Client: My target is an RNA-binding S4 domain-containing protein from Gammaproteobacteria, possibly just one domain of it: MAESVRLDRWLWAARFFKTRRLAVDAIKGGKVDVDGVRAKPARAVRAGNRLLIRKGPQTFEVDVEGLAEQRGPAPQAEALYTETDASVRA

My starting binder is a nanobody: EVQLQESGGGLVQAGGSLRLSCAASGRTDSIALMGWFRQAPGKEREFVAEIIVRRGNTYYADSVKGRFTISRDNAKNTVYLQMNSLKPEDTAVYYCAAILRGGFIKYYWGQGTQVTVSS

Predicted structure:
């Protein structure tokens, strides 16, 4: 089994949300899909998953590149994902 | 696994310049970021600069902004640190660092190269 992290923790570690509670709220609000499926906060995230993250007026589509259980500095957070070409254009 | 080899350290007078190199080998196609840290005697290892491999975004410690430039040669899997306007406070062992994709974030470290800036 590949290593995994809870979606809510991953979103916080990747700096999409300032706190885990905000990440949980966004997921419960239907703002986050994993591989095209509406997710729950405990959804396991692995490298290779594609996330769609709706944050206010913006939508991010990212491929998961790495995992972290803790929120580090911005360069480490940016190493966790790659934003897709479609997301960057939007 | 990735191996990192630094070079280019040495003794330089204040106001001078040095260019450090770090060559990566092994699983180089999996590198997500590369960068530089330094450790002066009696101090903790501190962040200097990092570059995100895919996007090319760069990050610098405030103490080196405007003086140091990180860059990468994609063809050679090599990262460079151009250090200009060197000060005695820049004296340290400089370590190359890398993070690989695919699993939990973990720094891989080089052996370090000594930079000494004399007054």
């Amino acid at each position: 089994m590949a290593e995994s992290v809870r979606l809510d923790r991953w979103l916080w570690a990747a700096r999409f949300f300032k706190t885990r509670r905000l990440a949980v709220d966004a997921i419960k609000g239907g703002k986050v899909d994993v591989d095209g499926v509406r997710a729950k906060p405990a959804r396991a995230v692995r490298a290779g998953n594609r996330l769609l993250i709706r944050k206010g007026p913006q939508t991010f589509e990212v491929d998961v590149e790495g995992l972290a259980e803790q929120r580090g500095p911005a360069p480490q957070a940016e190493a966790l994902y790659t934003e897709t070409d479609a997301s960057v254009r939007a | 696994e990735v191996q990192l080899q630094e070079s280019g350290g040495g003794l330089v007078q204040a106001g001078g310049s040095l260019r450090l190199s770090c060559a990566a080998s092994g699983r180089t196609d999996s590198i997500a970021l590369m960068g530089w840290f330094r450790q002066a005697p009696g101090k903790e290892r501190e962040f200097v600069a990092e570059i995100i491999v895919r996007r090319g975004n760069t990050y610098y410690a405030d103490s080196v902004k405007g003086r140091f430039t990180i860059s990468r040669d994609n063809a050679k899997n090599t990262v460079y640190l151009q250090m200009n306007s060197l000060k005695p406070e820049d004296t340290a062992v400089y370590y190359c660092a890398a993070i690989l994709r695919g699993g939990f974030i973990k720094y891989y470290w080089g052996q370090g190269t000594q930079v000494t800036v004399s007054s």

Where does it sit?

Consultant: On the target's strand and loop from Glu65 to Glu69, and along its helical stretch from Pro75 to Leu80. The nanobody's CDR3 loop forms backbone hydrogen bonds with target Glu65 and Leu67, while CDR2 reaches Pro75, Glu78 and Thr82. Numbering runs sequentially along each chain, with no antibody scheme. All structures and binding effects here are computed and would need confirming by experiment.

Client: The binder's Ile52, in CDR2, rests on target Pro75. Does Ile52Asp strengthen binding?

Consultant: Yes, predicted binding strengthens, and this becomes the incumbent, the best design so far. Asp52 makes no lasting contact. However, binder Leu33 gains target Gln76 and Ala79, and binder Arg55 hydrogen-bonds to the target's Tyr81 backbone, while binder Asn57 loses its bond to Glu78. The benefit may be indirect, with neighbouring residues settling differently.

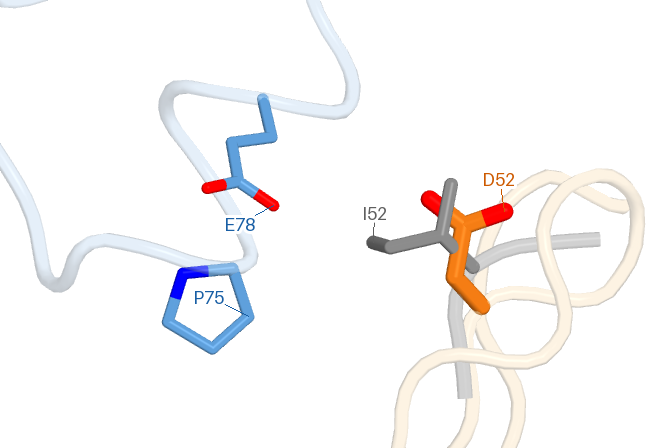
Ile52Asp near target Pro75 and Glu78, with the old side chain gray, the new one orange and target residues blue. Throughout, dashed lines are the polar contacts of just the one model drawn; the discussion ignores those that don't recur across predictions.

Client: Gly103, in CDR3, pairs its backbone with target Leu67. Which binds more tightly, Gly103Val or the incumbent?

Consultant: The incumbent, by a wide predicted margin. The variant has no reliable placement on the target. Valine restricts the backbone more than glycine, which may not suit the loop in this particular design.

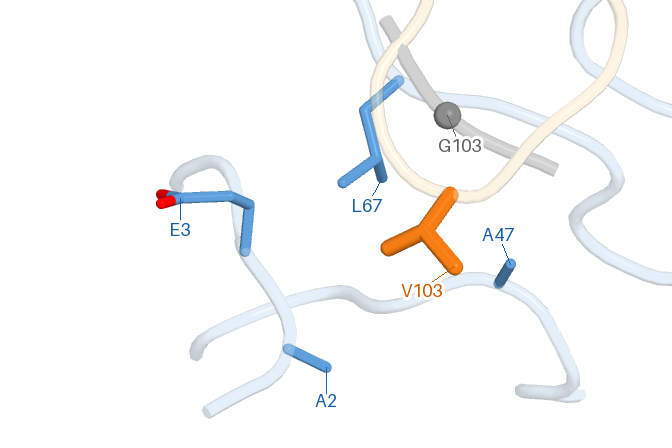
Gly103Val near target Glu3, Ala47 and Leu67.

Client: Binder Arg55 bonds to the target backbone at Glu78 and Tyr81, and Phe104 lies against target Glu3 and Leu67 through Glu69. Gly103 and Ile105 both pair with target Leu67, and Ile105 also touches Leu80. Does Arg55Gly + Gly103Thr + Phe104Trp + Ile105Leu weaken binding?

Consultant: Yes, severely in the prediction, with no dependable pose. Removing arginine's hydrogen bonds while rebuilding the CDR3 tip could disturb both loops, but no single mutation can be blamed.

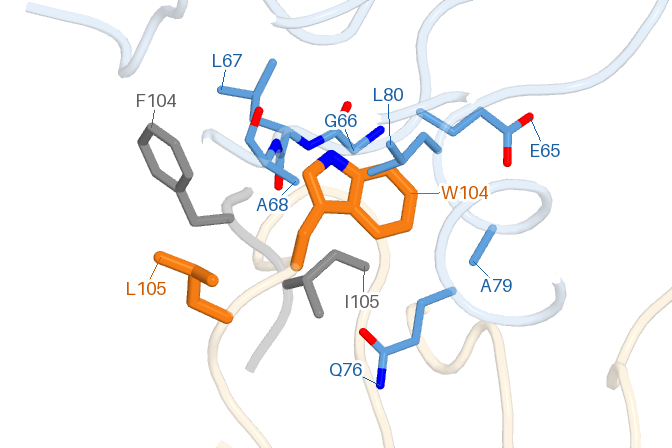
Phe104Trp and Ile105Leu, overlaid on the earlier pose, near target Leu67, Ala68 and Leu80.

Client: Leu33, in CDR1, touches target Pro75, Gln76 and Ala79. Asp52 has no steady partner, and Gly103 and Ile105 hold target Leu67. Does Leu33Ala + Asp52Ile + Gly103Val + Ile105Leu enhance affinity?

Consultant: No, predicted affinity is greatly diminished, and the binding geometry is uncertain. This reverses the helpful Asp52 and includes a valine that was costly alone, so it says little about the other mutations.

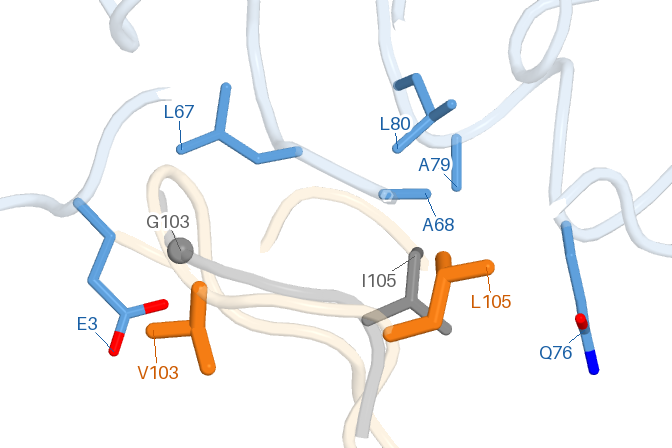
Ile105Leu and Gly103Val near target Glu3, Leu67 and Leu80.

Client: Tyr59, in CDR2, leans on target Pro75 and hydrogen-bonds to Glu78. Would Tyr59Arg bind better or worse?

Consultant: Much worse, as modelled, with no convincing complex. Arginine could in principle pair with the glutamate, but this design may depend on the aromatic ring lying against the proline.

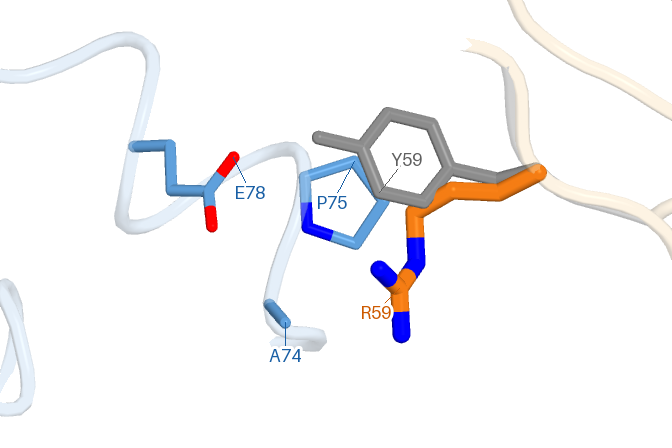
Tyr59Arg, overlaid on the earlier pose, near target Ala74, Pro75 and Glu78.

Client: Binder Leu33 and Ile105 touch the target helix, Arg55 bonds to the backbone at its end, and Gly56 has no regular contact. Does Leu33Ala + Arg55Gly + Gly56Asp + Ile105Leu strengthen binding?

Consultant: No, predicted binding is far weaker, and no pose is trustworthy. Trimming the leucine and arginine together plausibly removes support along the helix, though the effects can't be separated.

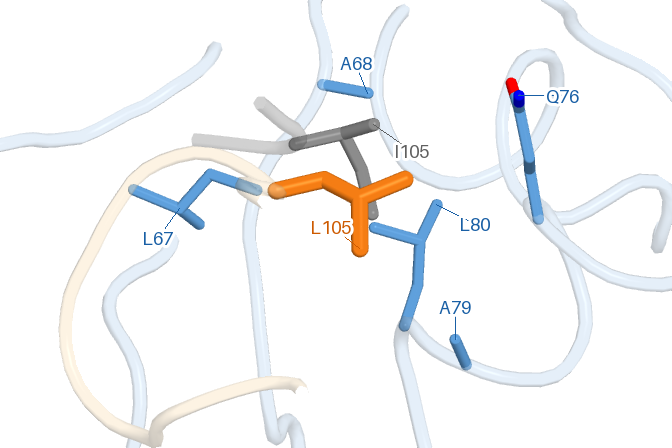
Ile105Leu near target Leu67, Gln76 and Leu80.

Client: Binder Ala32 grazes target Ala79, Tyr59 meets Pro75 and Glu78, Arg101 forms a salt bridge with Glu65, and Phe104 covers the loop around Ala68. Which binds more tightly, Ala32Glu + Tyr59Lys + Arg101Lys + Phe104Ile or the incumbent?

Consultant: The incumbent is predicted to be far ahead, and the variant can't be placed with confidence. Lysine keeps arginine's charge, but two aromatic rings go and an acid arrives near an already acidic surface. Any of these changes might matter.

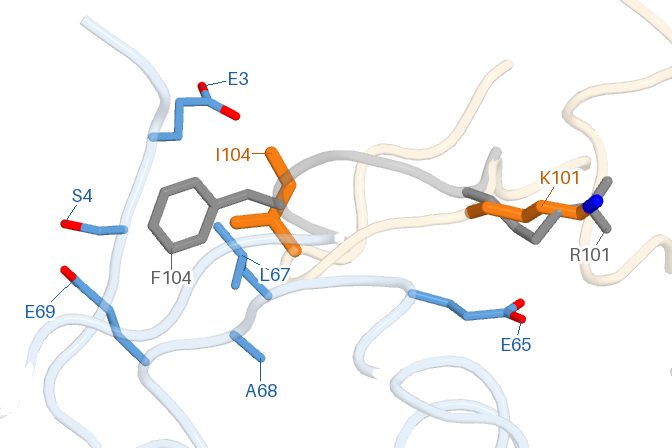
Phe104Ile and Arg101Lys, overlaid on the earlier pose, near target Glu3, Glu65 and Glu69.

Client: Binder Leu33 sits on the target helix, and residues 103 to 105 grip target Leu67 and its surroundings. Does Leu33Ala + Gly103Thr + Phe104Ser + Ile105Leu weaken binding?

Consultant: Yes, the computed loss is large, with no credible docked structure. Alanine and serine offer much less nonpolar surface than the residues they replace, which is one possible cause.

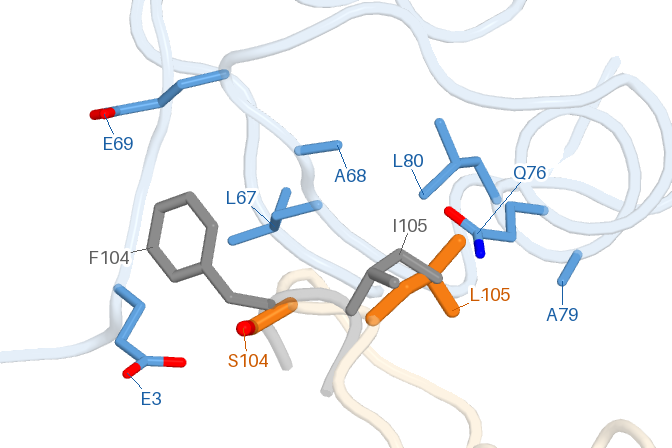
Ile105Leu and Phe104Ser, overlaid on the earlier pose, near target Leu67, Glu69 and Leu80.

Client: Binder Tyr59 contacts target Pro75 and Glu78, while Gly103 pairs with Leu67. Does Tyr59Arg + Gly103Val enhance affinity?

Consultant: No, expected affinity drops sharply, and the pose is unresolved. Each mutation was unfavorable alone, and here neither compensates for the other.

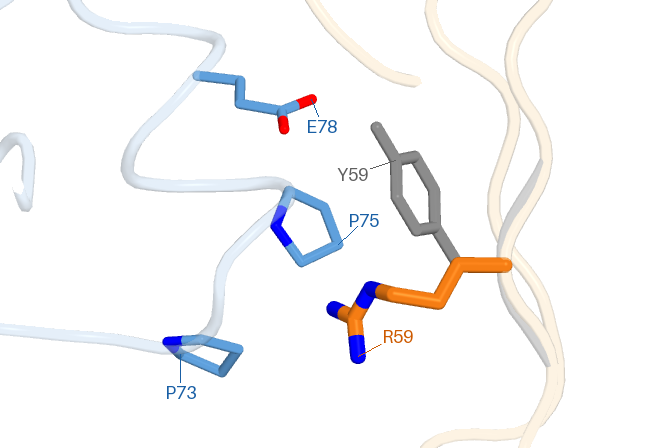
Tyr59Arg, overlaid on the earlier pose, near target Pro73, Pro75 and Glu78.

Client: Arg54, in CDR2, has a salt bridge to target Glu65 and a hydrogen bond to Thr82. Phe104 spans target Glu3 and Leu67 through Glu69. Would Arg54Phe + Phe104Ser bind better or worse?

Consultant: Far worse in the prediction, again without a dependable pose. Phenylalanine can't reproduce arginine's polar bonds, and serine covers little of the target loop. Either could contribute.

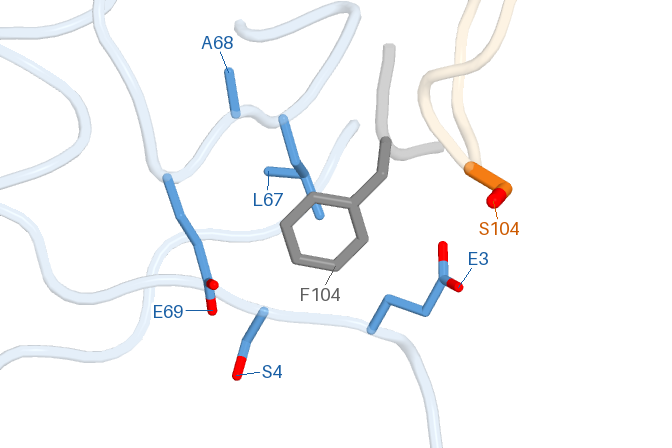
Phe104Ser, overlaid on the earlier pose, near target Glu3, Leu67 and Glu69.

Client: Binder Asp52 lacks a steady partner, Tyr59 meets target Pro75 and Glu78, Gly103 pairs with Leu67, and Phe104 lies across the adjoining loop. Does Asp52Lys + Tyr59Arg + Gly103Val + Phe104Leu strengthen binding?

Consultant: Yes, predicted binding strengthens, and all four mutations enter the incumbent. The pose shifts. Lys52 hydrogen-bonds to the target backbone at Glu78 and Tyr81 and touches Ala79, while Arg59 lies against Glu78. Val103 keeps the Leu67 pairing and touches target Glu3. Leu104 still covers the loop, and its backbone bonds to Glu3.

Elsewhere, framework Phe47 meets target Pro75, and binder Arg55 forms a salt bridge with Asp63, though close to the like-charged Arg50. Binder Leu33 leaves Pro75 and Gln76, and Arg54 loses Thr82.

Arg59 and Val103 were unfavorable alone and as a pair, so their value evidently depends on Lys52, Leu104 or both. Lysine may suit the exposed carbonyls at the helix end, but its effect isn't isolated.

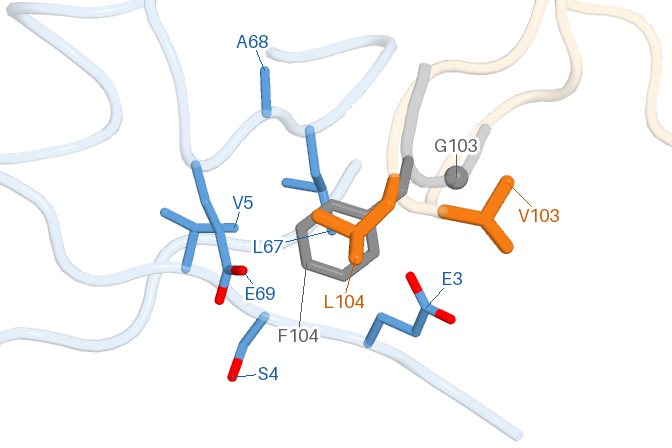
Phe104Leu and Gly103Val near target Glu3, Leu67, Ala68 and Glu69.

Client: Binder Lys52 now holds the backbone of target Glu78 and Tyr81. Ile105 pairs with Leu67 and touches Gln76 and Leu80. Which binds more tightly, Lys52Ile + Ile105Leu or the incumbent?

Consultant: The incumbent, with a large predicted lead. The variant's placement is unreliable. Isoleucine can't donate lysine's side-chain hydrogen bonds, which may matter in the shifted pose. Leu105 has accompanied several poor results, but never appears alone.

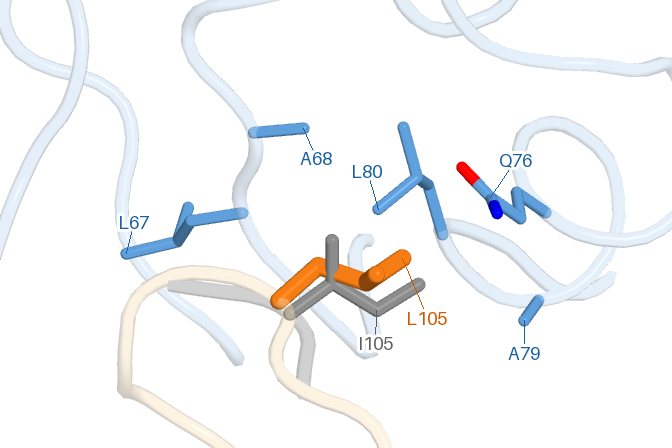
Ile105Leu near target Leu67, Gln76, Ala79 and Leu80.

Client: Binder Val103 touches target Glu3 and pairs with Leu67. Does Val103His weaken binding?

Consultant: Yes, the modelled loss is large, and no clear pose emerges. Histidine's bulkier, more polar ring may fit poorly beside the backbone pairing.

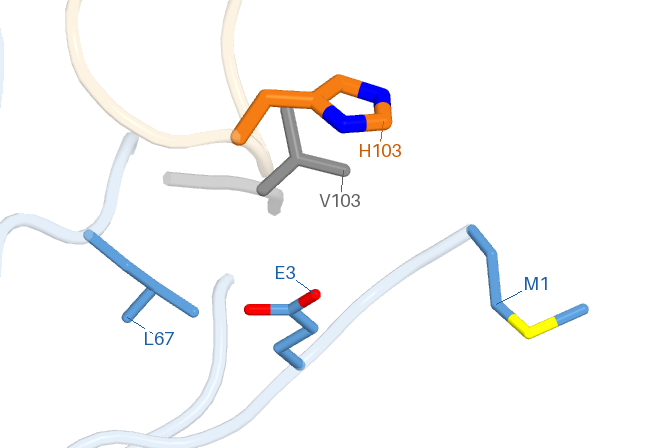
Val103His near target Met1, Glu3 and Leu67.

Client: Binder Glu50 brushes target Pro75 and Glu78, and Tyr107 brushes Pro75 and Gln76. Gly102 and Val103 pair with the backbones of target Glu65 and Leu67. Does Glu50Pro + Gly102Arg + Val103Gly + Tyr107Leu enhance affinity?

Consultant: No, computed affinity is much diminished, with no believable complex. Proline could distort the binder's strand, and arginine could crowd the backbone pairing, but these are only guesses.

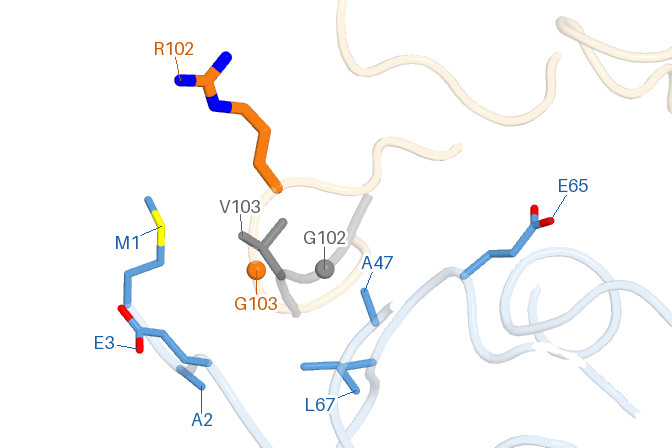
Val103Gly and Gly102Arg near target Glu3, Glu65 and Leu67.

Client: Binder Arg59 rests against target Glu78. Leu104 covers Leu67 through Glu69 and bonds to Glu3 through its backbone. Would Arg59Tyr + Leu104Arg bind better or worse?

Consultant: Much worse, according to the prediction. Tyr59 moves onto target Ala74 and Pro75. Arg104 gains salt bridges with Glu3 and Glu69 and a bond to the Ser4 backbone, but gives up leucine's packing. Binder Arg55 also loses Asp63, and Lys52 loses Ala79. Exposed salt bridges may not repay lost nonpolar contact, although the change at 59 could also be responsible.

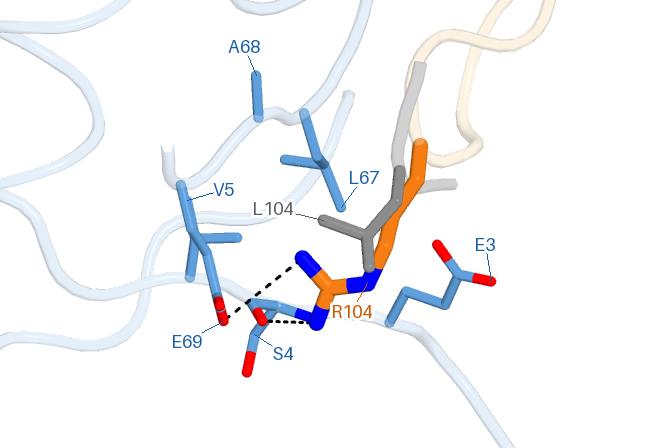
Leu104Arg near target Glu3, Ser4 and Glu69.

Client: Tyr107, in CDR3, only skims target Pro75 and Gln76. Does Tyr107Asp strengthen binding?

Consultant: No, predicted binding is far weaker, and the pose becomes uncertain. Such light contacts don't explain so large a loss. The ring may support the binder's own loop, or an acid may be unwelcome there.

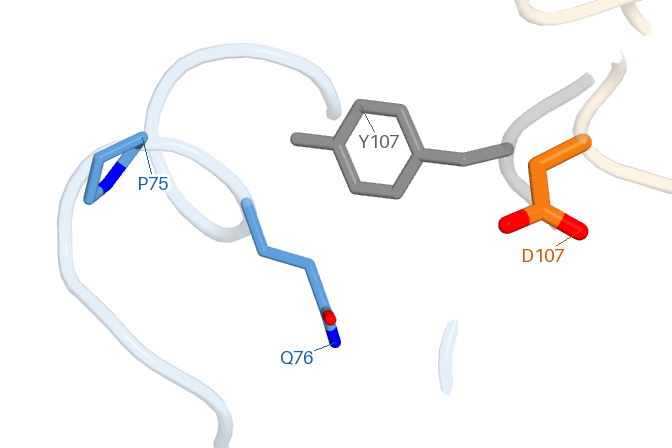
Tyr107Asp, overlaid on the earlier pose, near target Pro75 and Gln76.

Client: Back to binder Val103, which touches target Glu3 and pairs with Leu67. Which binds more tightly, Val103Thr or the incumbent?

Consultant: The incumbent, with a plain but less drastic predicted gap. Thr103 keeps the backbone pairing but loses the Glu3 contact, and binder Arg55 loses its salt bridge to Asp63. Threonine is shaped like valine with a hydroxyl replacing a methyl, so this pose seems to prefer a small nonpolar side chain.

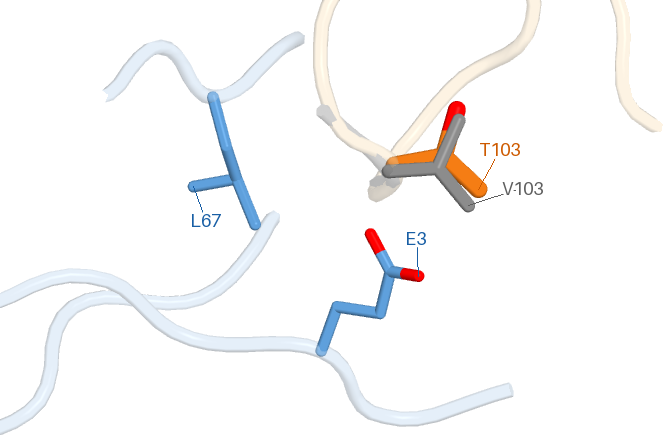
Val103Thr near target Glu3 and Leu67.

Client: Binder Glu50 skims target Pro75 and Glu78. Arg55 pairs with Asp63 and Asp85 near target Arg50, and both it and Asn57 touch Thr82. Leu104 covers the loop around Ala68. Does Glu50Phe + Arg55Gln + Asn57His + Leu104Tyr weaken binding?

Consultant: Yes, substantially in the prediction. Phe50 settles against target Pro75 and Glu78, and Tyr104 adds contact with Val5 and hydrogen bonds to Ser4 and Glu69. But Gln55 keeps only Thr82, His57 merely grazes the target, and binder Lys52 loses Ala79. Losing the salt bridges may outweigh the extra packing, though no mutation is isolated.

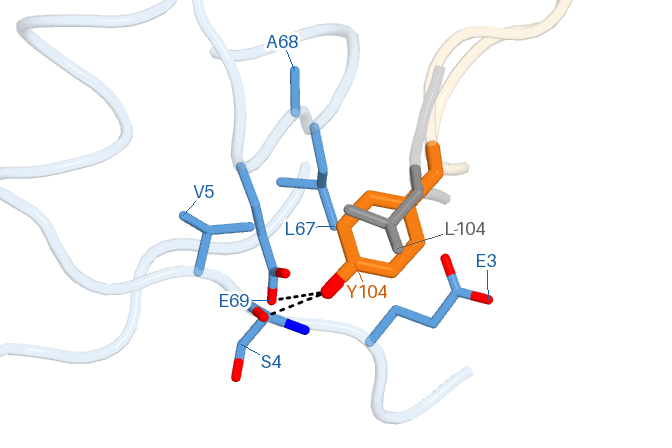
Leu104Tyr near target Glu3, Ser4, Val5 and Glu69.

Client: Binder Leu33 touches target Ala79, and Tyr107 lightly contacts Pro75 and Gln76. Does Leu33Ser + Tyr107Phe enhance affinity?

Consultant: Yes, predicted affinity is enhanced, and both mutations are kept. Ser33 hardly reaches Ala79, but Phe107 presses against Gln76, and framework Phe37 gains Pro75. Binder Lys52 trades target Ala79 for Thr82, while Arg55 gains Thr84 and loses Asp63. A smaller residue at 33 and a ring without its hydroxyl may let the helix nestle closer, though the credit can't be divided.

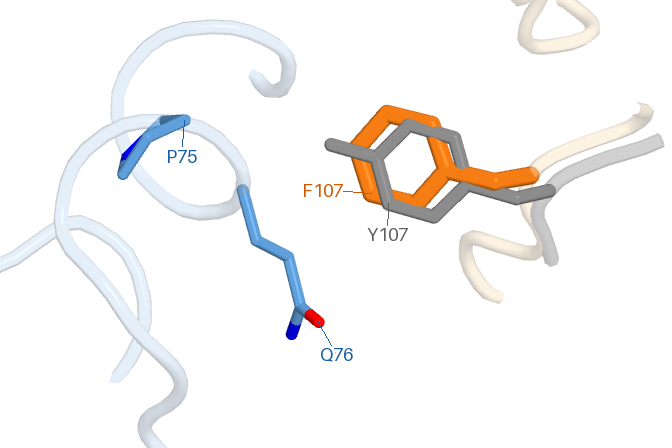
Tyr107Phe near target Pro75 and Gln76.

Client: Which design is best overall?

Consultant: That one, which is predicted to bind far better than the start, with a confidently modelled interface. It carries Leu33Ser + Ile52Lys + Tyr59Arg + Gly103Val + Phe104Leu + Tyr107Phe: EVQLQESGGGLVQAGGSLRLSCAASGRTDSIASMGWFRQAPGKEREFVAEIKVRRGNTRYADSVKGRFTISRDNAKNTVYLQMNSLKPEDTAVYYCAAILRGVLIKFYWGQGTQVTVSS

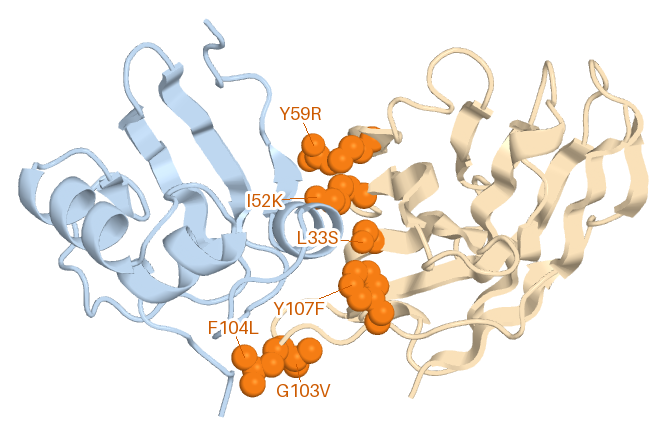
The final complex, with the target pale blue, the binder pale orange and side chains that differ from the start as orange spheres.

Client: So what does this target want from a binder?

Consultant: The predictions favor a CDR3 whose backbone pairs with target Glu65 and Leu67 through Gly102, Val103 and Ile105. They favor nonpolar side chains there: compact valine at 103, leucine at 104 over the target loop, and isoleucine at 105 against Gln76 and Leu80. Binder Phe37, Phe47, Ile99 and Phe107 cover the helix at Pro75, Gln76 and Ala79, with a small serine accepted at 33.

Positive side chains surround that core. Binder Lys52 meets the backbone at the helix end, while Arg55, Arg59 and Arg101 form salt bridges with target Asp85, Glu78 and Glu65, respectively.

In this pose, the predictions disfavor histidine or threonine at 103 and aspartate at 107. Designs that remove Lys52 or Arg55, or replace Ile105 with leucine, also fare poorly, although those changes always come with others. Above all, the preferences depend on context: Arg59 and Val103 appear in a favored design only alongside Lys52 and Leu104.